# Mutating a minibinder against a Tol-Pal thioesterase

The target was the Tol-Pal system-associated acyl-CoA thioesterase from Hyphomicrobiales.

Target sequence: MIGNQTSAGTPALSGGVLDGDVHVLPLRVYYEDTDFSGIVYHANYLRFFERGRTEFIRALGIDQRSLHRDEGVAFAVRSMNVEFLRPALMDDIVAVETRAGLVRGSSLGLDQTIRRGSDILTTARVTVVCVRDGRPRRLPEALRLVLAGLGDAGSTA

Starting binder sequence: EEFFSEDLEEFFERFEERLERLMEEYHRELAKAYRKGDREEILKAFAEFNKEMRRFNEAYKEEFDRIFRRDEQ

Folding the sequences together gives this model.
């Protein structure tokens, strides 16, 4: 036991938890996210959402850095409909929730919520497109299959 | 090297600049309303921002689709 544990001692970063069809990423708001009075800058909600999407995809077994390095593939946001409802404040702990929506050949819909306890602070409906060399490309097959399975589960709700 | 074509990088840069300006403007209004503790002004600030975000997203999506033409199967 001892040797194995010390050889794998690189600190782990929590990327949130995939619970059924919903990925939940807890984040703390820091002063770097806020203005002087402690109110989160609007742009930082978009960054919180992006972290949530990144960790959702990772939890599904997709390494975006490896995809780009090995296949020249990246994801680009095609649209993002955001609704701001309540402000997040310095030192809040928020949950970024992400679930898959419509899956197409080259695009993936994602429904996201930033929540503080029972309060919904911000929502987003996002469409991302898999691109290579400036052109749409079919989503990686492994990702498509997992997302299709989640989409089936989501439709029963 | 580049993740995207030069046309895409220019597109992202243009819209990022527009988005940043929009967000700074509406953040100032939200912060003012929040400092007053005025719930109606806070809701109004969000409603105005949400409207402008929808307009921004529509313009962004139109240009994105023009550059990529079609991505649907």
């Amino acid at each position: 036991m001892i040797g194995n544990q010390t050889s794998a001692g690189t600190p782990a970063l929590s990327g949130g938890v995939l619970d059924g069809d919903v990925h939940v990423l807890p984040l703390r708001v820091y002063y770097e996210d806020t203005d002087f009075s402690g109110i989160v800058y609007h742009a930082n909600y978009l960054r919180f959402f992006e972290r949530g999407r990144t960790e959702f995809i990772r939890a599904l077994g997709i390494d975006q850095r490896s995809l780009h390095r090995d296949e020249g593939v990246a994801f680009a946001v095609r649209s993002m409909n955001v609704e701001f409802l309540r402000p997040a404040l310095m030192d809040d702990i928020v949950a970024v929730e992400t679930r898959a929506g419509l899956v197409r050949g080259s695009s993936l819909g994602l429904d996201q919520t930033i929540r503080r306890g029972s309060d919904i602070l911000t929502t987003a409906r996002v469409t991302v497109v898999c691109v290579r060399d400036g052109r749409p490309r079919r989503l990686p097959e492994a990702l498509r299959l997992v997302l299709a399975g989640l989409g089936d589960a989501g439709s029963t709700a | 090297e580049e993740f995207f074509s030069e046309d895409l990088e220019e597109f992202f840069e243009r819209f990022e600049e527009r988005l940043e300006r929009l967000m700074e403007e509406y953040h100032r209004e939200l912060a003012k309303a929040y400092r007053k503790g005025d719930r109606e002004e806070i809701l109004k600030a969000f409603a105005e921002f949400n409207k402008e975000m929808r307009r921004f997203n529509e313009a962004y999506k139109e240009e994105f689709d023009r550059i990529f033409r079609r991505d649907e199967q």

All structures and outcomes were computed, not measured by experiment.

## Variant 1

The starting binder received p.Phe3Thr, p.Phe49Arg and p.Phe68Gln. Phe3 had touched target His68, Phe49 target His42 and Phe84, and Phe68 target Val131 and the Gly134–Pro136 loop. Predicted binding fell sharply against the starting design. No reliable complex emerged; replacing these rings with polar side chains probably cost too much nonpolar contact.

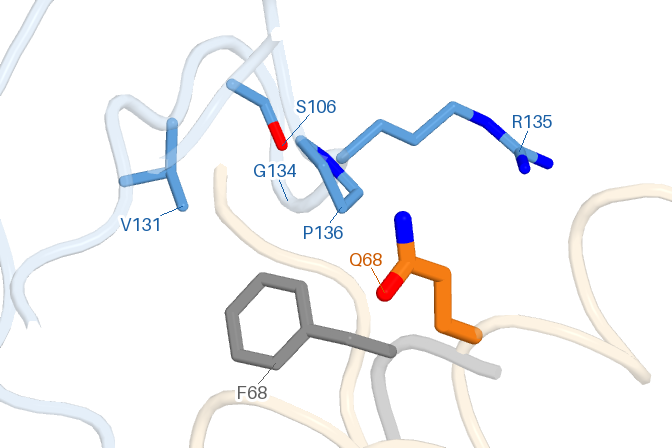
Binder p.Phe68Gln near target Val131 and Gly134–Pro136, with the old side chain gray, the new one orange and target residues blue. Throughout, dashed lines are the polar contacts of just the one model drawn; the text counts only contacts that most of the models share.

## Variant 2

The binder mutations were p.Phe3Lys, beside target His68, and p.Asn57His, in helix 2. Asn57 had touched target Ser79 and hydrogen-bonded to Asn81 and the Met80 backbone. The pair seemed to diminish predicted affinity. Lys3 found no steady partner, and His57 merely rested against Met80, so either lost packing or lost hydrogen bonds could have been responsible.

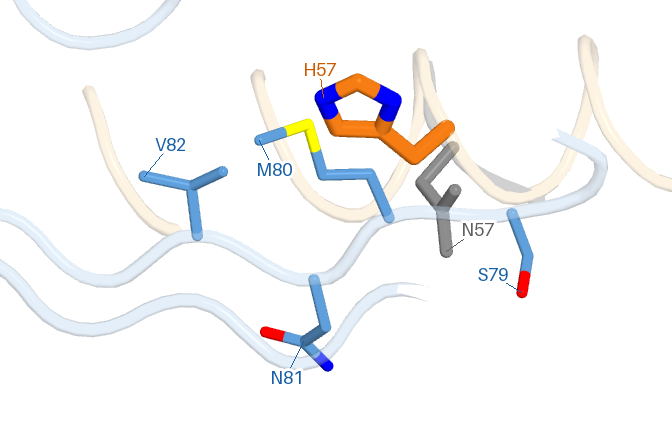
Binder p.Asn57His beside target Ser79–Val82.

## Variant 3

This binder combined p.Asn57Thr, p.Lys61Asp and p.Asp71Gln. Asn57 had bonded to the target strand at Met80, Lys61 had lain against target Ser79 and the similarly charged Arg78, and Asp71 had no lasting contact. In the computational screen, the combination was predicted to weaken binding greatly. The binder could not be placed reliably. Threonine and aspartate both form helices poorly, which may have unsettled helix 2.

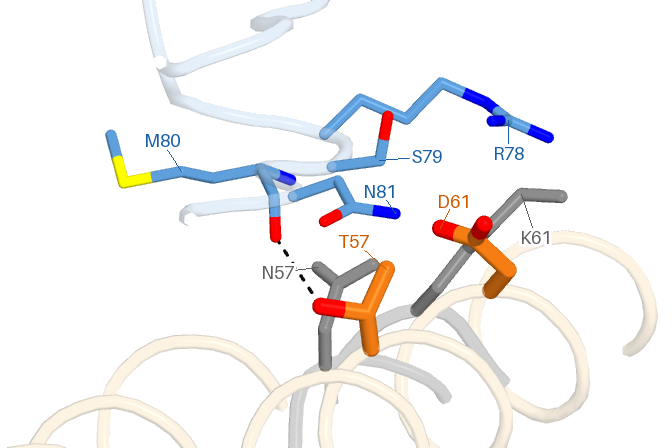
Binder p.Asn57Thr and p.Lys61Asp along target Arg78–Asn81.

## Variant 4

Binder p.Lys61Asp, facing target Arg78, was paired with p.Tyr26Phe, where the helix 1 tyrosine had only grazed target His42. The variant was a far worse predicted binder than the running best, still the starting design. It gave no trustworthy complex to inspect. Aspartate might be expected to attract arginine, yet both variants carrying it fared badly, although neither isolated it.

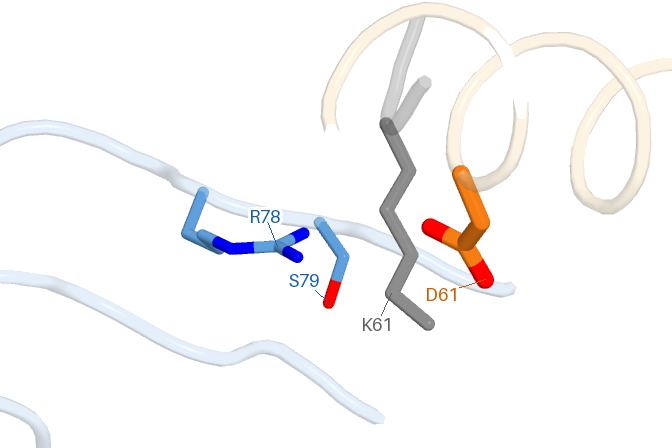
Binder p.Lys61Asp opposite target Arg78 and Ser79.

## Variant 5

Binder helix 2 received p.Tyr60Asn and p.Asp65Glu. Tyr60 had leaned on target Val77 and Arg78 and hydrogen-bonded to the Val77 backbone, while Asp65 had formed a salt bridge with Arg78. The predicted effect on affinity was detrimental. Neither replacement held a contact, and the binder shifted, its Phe46 leaving target Arg86 and Pro87. Keeping the negative charge was apparently not enough to keep the bridge.

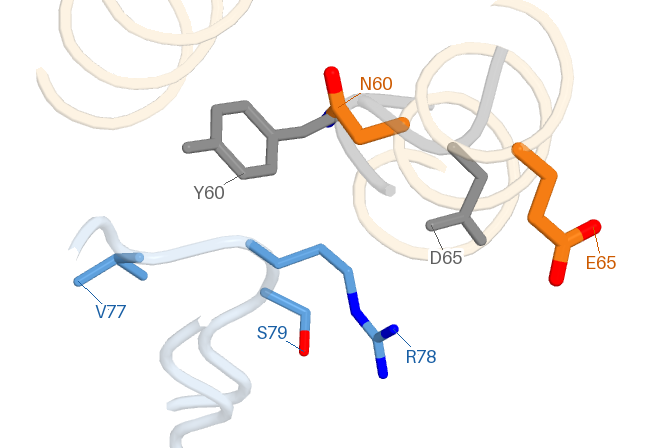
Binder p.Tyr60Asn and p.Asp65Glu near target Val77–Ser79.

## Variant 6

The same binder partners of target Val77 and Arg78 changed through p.Tyr60Glu and p.Asp65Pro. Following these mutations, the modelled complex was far less stable. Both positions disengaged, the binder moved, and its Asn50 lost a hydrogen bond to target Glu83. Proline, which lacks a backbone amide hydrogen, may also have disrupted the helix.

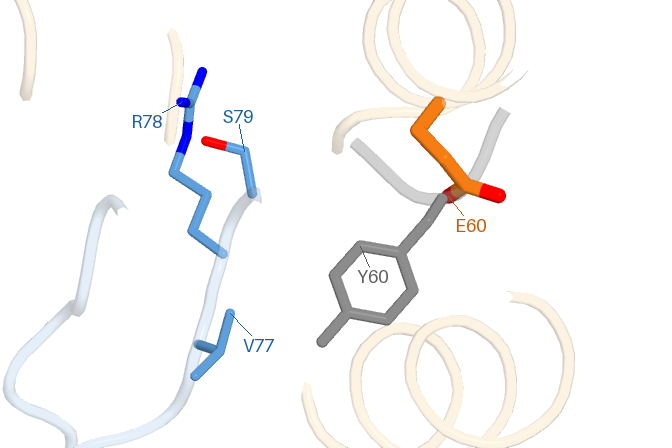
Binder p.Tyr60Glu near target Val77–Ser79.

## Variant 7

Next came binder p.Met23Phe and p.Phe49Asn, one on each helix. Met23 had sat against target His42, Ala43 and Leu46, and Phe49 against target His42 and Phe84. Predicted binding rose, making this the running best. Phe23 kept the methionine's partners and also reached Phe84, while Asn49 hydrogen-bonded to His42. The new ring plausibly took over packing that position 49 gave up, though the contributions were not separated.

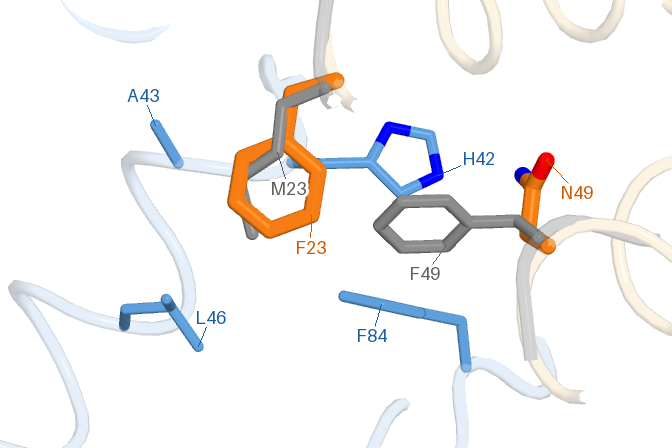
Binder p.Met23Phe and p.Phe49Asn with target His42, Ala43, Leu46 and Phe84.

## Variant 8

Binder p.Phe46Tyr added a hydroxyl to a ring covering target Phe84–Pro87, and p.Lys61Ala shortened the side chain beside target Arg78 and Ser79. Together they seemed to leave predicted affinity intact, and neither was kept. Tyr46 covered the same stretch, while Ala61 only brushed its neighbors, suggesting that the lysine had contributed little overall.

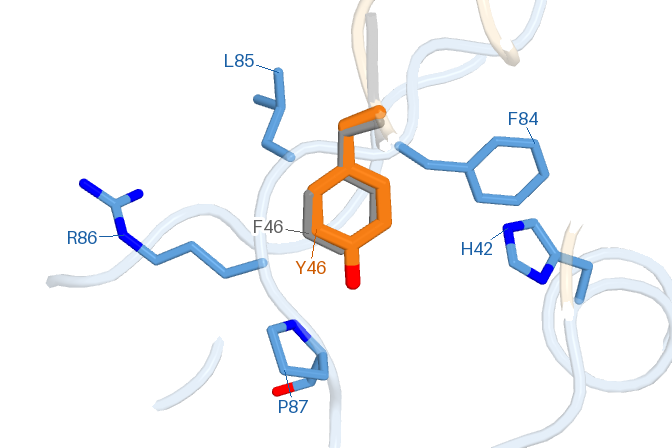
Binder p.Phe46Tyr with target His42 and Phe84–Pro87.

## Variant 9

This binder carried p.Phe4Tyr, p.Tyr60Phe and p.Phe64Leu. Phe4 had rested on target Ala74, Ala76 and Val131, Tyr60 had bonded to the target Val77 backbone, and Phe64 had covered target Ala76–Arg78 and Val129. The set was predicted to weaken binding severely. No dependable arrangement resulted. Although each mutation looked conservative, adding a hydroxyl on a nonpolar patch, deleting a bonding hydroxyl and shrinking a side chain may have added up.

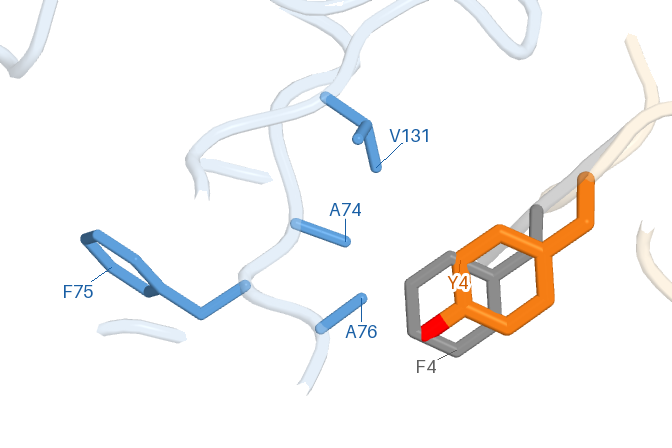
Binder p.Phe4Tyr near target Ala74–Ala76 and Val131.

## Variant 10

Binder p.His27Gln accompanied p.Phe46Tyr. His27, in helix 1, had hydrogen-bonded to target Asp35 and touched Ile39 and Tyr41; Phe46 had lain along target Phe84–Pro87. The variant was a better predicted binder than the running best and replaced it.

Gln27 kept the Asp35 bond and added bonds to target His42 and the backbones of Val40 and His42, while Tyr46 packed as before. Binder Asn49 lost its His42 bond, and the binder's Asp71 backbone gained one to target Arg135. Since p.Phe46Tyr had appeared in a neutral variant, glutamine's flexible amide, both donor and acceptor, was the likelier cause.

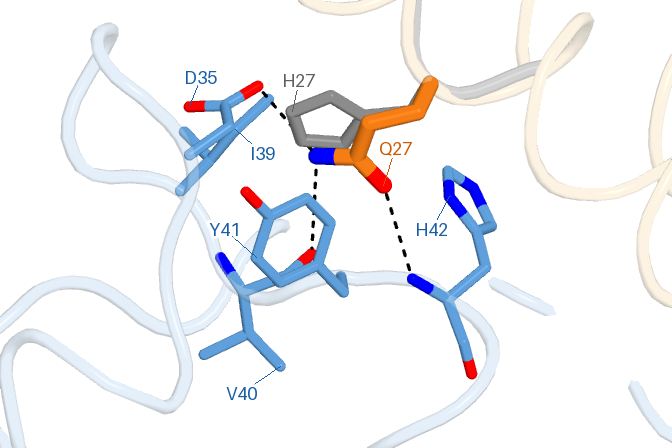
Binder p.His27Gln among target Asp35 and Ile39–His42.

## Variant 11

The binder mutations were p.Phe23Met, p.Phe64Leu and p.Phe68Tyr. Phe23 had spanned target His42, Ala43, Leu46 and Phe84; Phe64 had covered target Ala76–Arg78 and Val129; Phe68 had met target Val129, Val131 and Pro136. The computed effect on affinity was strongly detrimental. Met23 kept the same partners, but Leu64 retained only Arg78 and Tyr68 lost Val131. Poorer coverage of the target's nonpolar strands was a likely contributor.

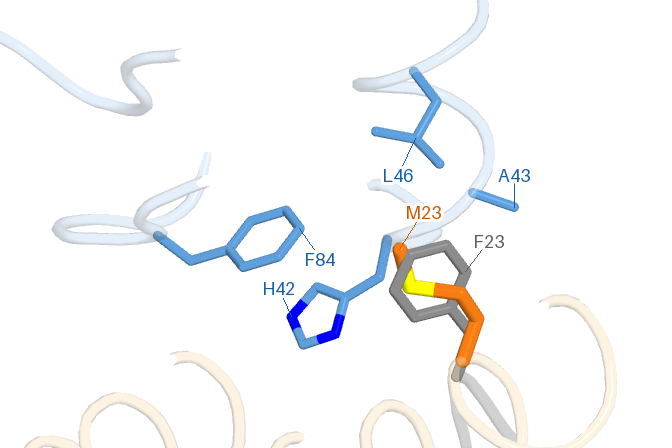
Binder p.Phe23Met with target His42, Ala43, Leu46 and Phe84.

## Variant 12

Binder p.Lys61Ala was combined with p.Asp71Gln. Lys61 had sat by target Arg78 and Ser79, and the backbone of Asp71, in the binder's tail, had bonded to target Arg135. Afterward, the modelled complex was about equally stable, and the running best stayed. Ala61 made only glancing contact. Gln71 touched target Gly134 and kept the bond, presumably because it did not require the side chain.

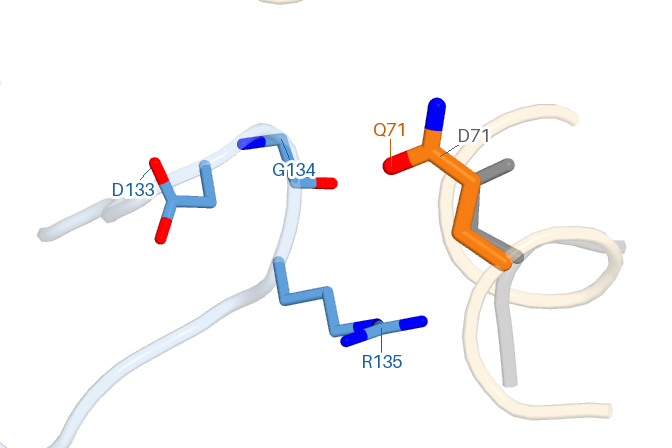
Binder p.Asp71Gln beside target Asp133–Arg135.

## Variant 13

This binder carried p.Asn50Ala and p.Glu72Asp. Asn50 had hydrogen-bonded to target Glu83 and the Phe84 backbone, whereas Glu72 had only skimmed target Pro136. Predicted binding dropped steeply against the running best. Neither new residue held a contact, and binder Arg54 lost its salt bridge to Glu83. Removing the asparagine's amide looked the likelier cause, though it was not tested alone.

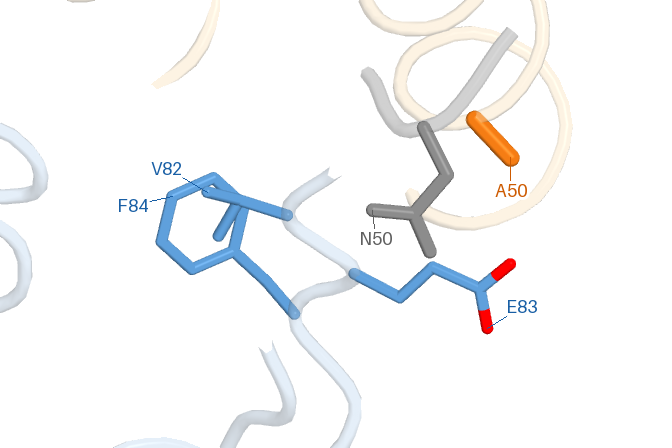
Binder p.Asn50Ala opposite target Val82–Phe84.

## Variant 14

Binder helix 2 received p.Tyr46Glu, p.Asn50Arg and p.Tyr60Ile. The old residues had respectively covered target Phe84–Pro87, bonded to Glu83 and Phe84, and bonded to Val77. The mutations seemed to diminish predicted affinity drastically. No credible complex formed in the model, perhaps because ring packing and backbone hydrogen bonds were removed together.

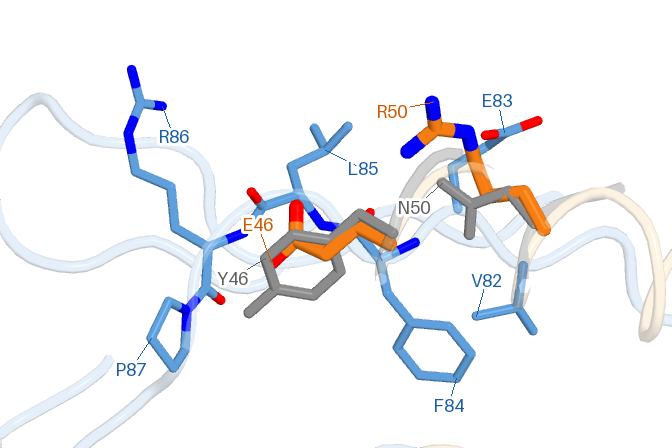
Binder p.Tyr46Glu and p.Asn50Arg, overlaid on the earlier design's pose, near target Val82–Pro87.

## Variant 15

The binder mutations were p.Tyr34His, p.Asn49Met and p.Phe68Met. Tyr34 had touched target Ile39, Pro87 and Leu89; Asn49 now scarcely reached target His42; Phe68 had covered target Val129, Val131 and Pro136. The combination was predicted to strengthen binding and became the running best.

His34 met target Ser37 and Ile39, Met49 settled against target His42 and Phe84, and Met68 kept only Pro136. Binder Tyr46 gained a hydrogen bond to His42, and binder Met53 reached Phe84. Fuller packing there plausibly outweighed the losses, but no single mutation could be credited.

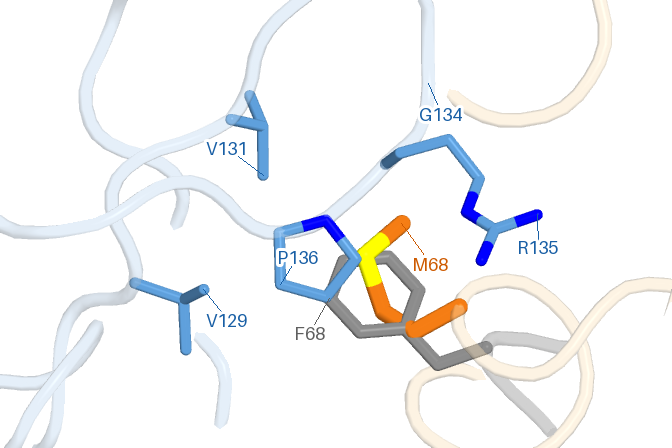
Binder p.Phe68Met near target Val129, Val131 and Gly134–Pro136.

## Variant 16

Binder p.Phe3Ile replaced the ring on target His68, and p.Lys61Ala removed the positive charge beside target Arg78. The variant was predicted to be about as good a binder as the running best, which stayed. Ile3 grazed target His68 and Ala74, and Ala61 hardly reached Arg78 and Ser79. Relief of charge repulsion may have been offset by lost packing.

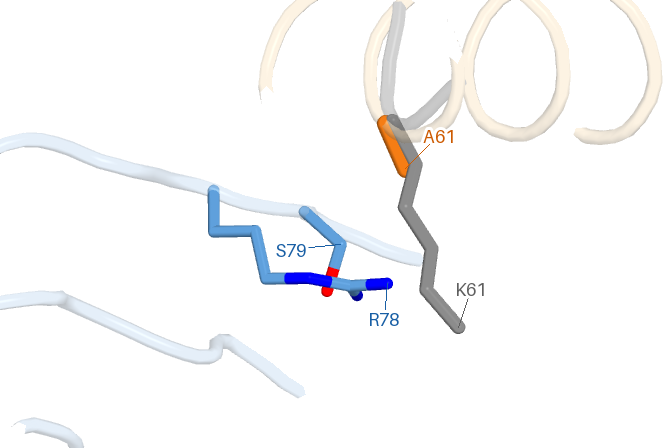
Binder p.Lys61Ala opposite target Arg78 and Ser79.

## Variant 17

Binder p.Phe3Ile, beside target His68, came with p.Phe11Ser, at a helix 1 position without a steady partner. No real effect on affinity was predicted, and neither was retained. Ile3 touched target His68, Gly72–Ala74 and Val131 and formed a backbone hydrogen bond with Gly134. Losses elsewhere, including binder Tyr46 leaving target Pro87, may have cancelled these gains.

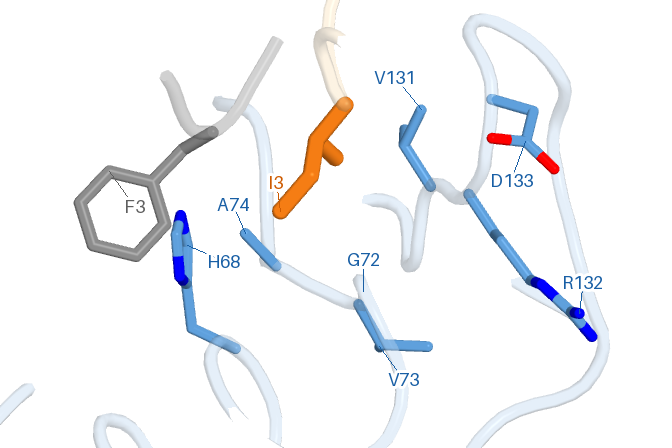
Binder p.Phe3Ile, with the old binder overlaid on the new pose, near target His68, Gly72–Ala74 and Val131–Asp133.

## Variant 18

Binder p.Phe56Trp and p.Ala59Asp changed helix 2 residues that had made no lasting target contact. Following these mutations, the modelled complex was about as stable, so the running best stood. Neither replacement engaged the target, which probably explained the tolerance for extra bulk and charge.

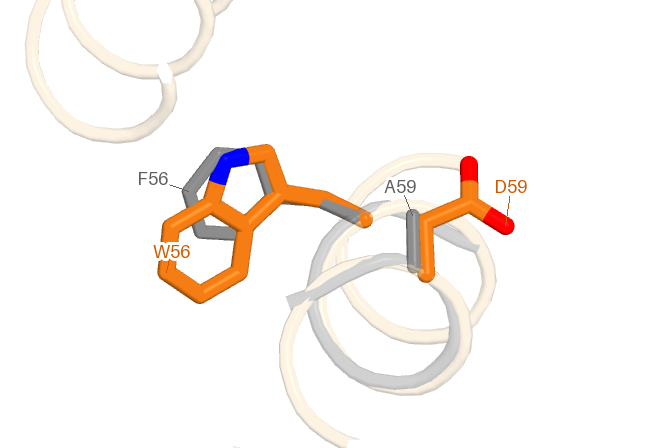
Binder p.Phe56Trp and p.Ala59Asp, with no target residue near enough to draw.

## Variant 19

Binder p.Phe3Ile was paired with p.Glu13Ala. Phe3 had rested on target His68, while Glu13 had no steady partner. Predicted binding was essentially flat against the running best, and neither mutation was kept. Ile3 still met His68 and Ala13 stayed unengaged, suggesting that position 3 did not need a ring.

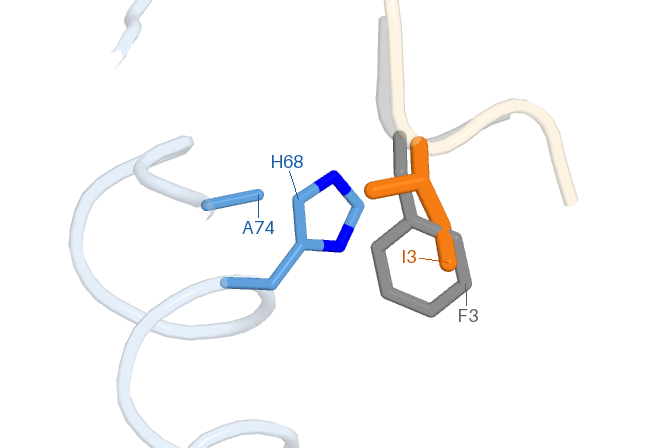
Binder p.Phe3Ile near target His68 and Ala74.

## The resulting design

Variant 15 was the overall best, predicted to bind far better than the start and with a confidently modelled interface. Relative to the starting binder, it carried p.Met23Phe, p.His27Gln, p.Tyr34His, p.Phe46Tyr, p.Phe49Met and p.Phe68Met.

Final binder sequence: EEFFSEDLEEFFERFEERLERLFEEYQRELAKAHRKGDREEILKAYAEMNKEMRRFNEAYKEEFDRIMRRDEQ

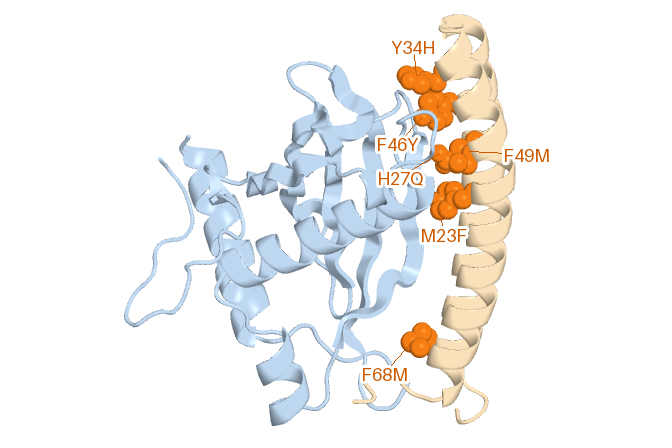
The final complex, with the target pale blue, the binder pale orange and side chains differing from the start as orange spheres.

## What the predictions favored

Around target His42 and Phe84, the predictions favored large, mostly nonpolar binder side chains: Phe23, Tyr46 and Met49. On the target strands bearing Ala76, Val129 and Val131, they favored keeping binder Phe4 and Phe64. Binder position 3 accepted isoleucine, and the best design held histidine at 34 and methionine at 68.

They also favored hydrogen bonds to the target's backbone, from binder Gln27 to Val40 and His42, Asn50 to Phe84, Asn57 to Met80 and Tyr60 to Val77. Binder Arg54 and Asp65 added salt bridges to target Glu83 and Arg78.

The predictions argued against removing those bonding groups, putting charges in place of interface rings, or giving the binder aspartate at 61, leucine at 64 or proline at 65. Because every variant combined mutations, these preferences for single positions remained inferences.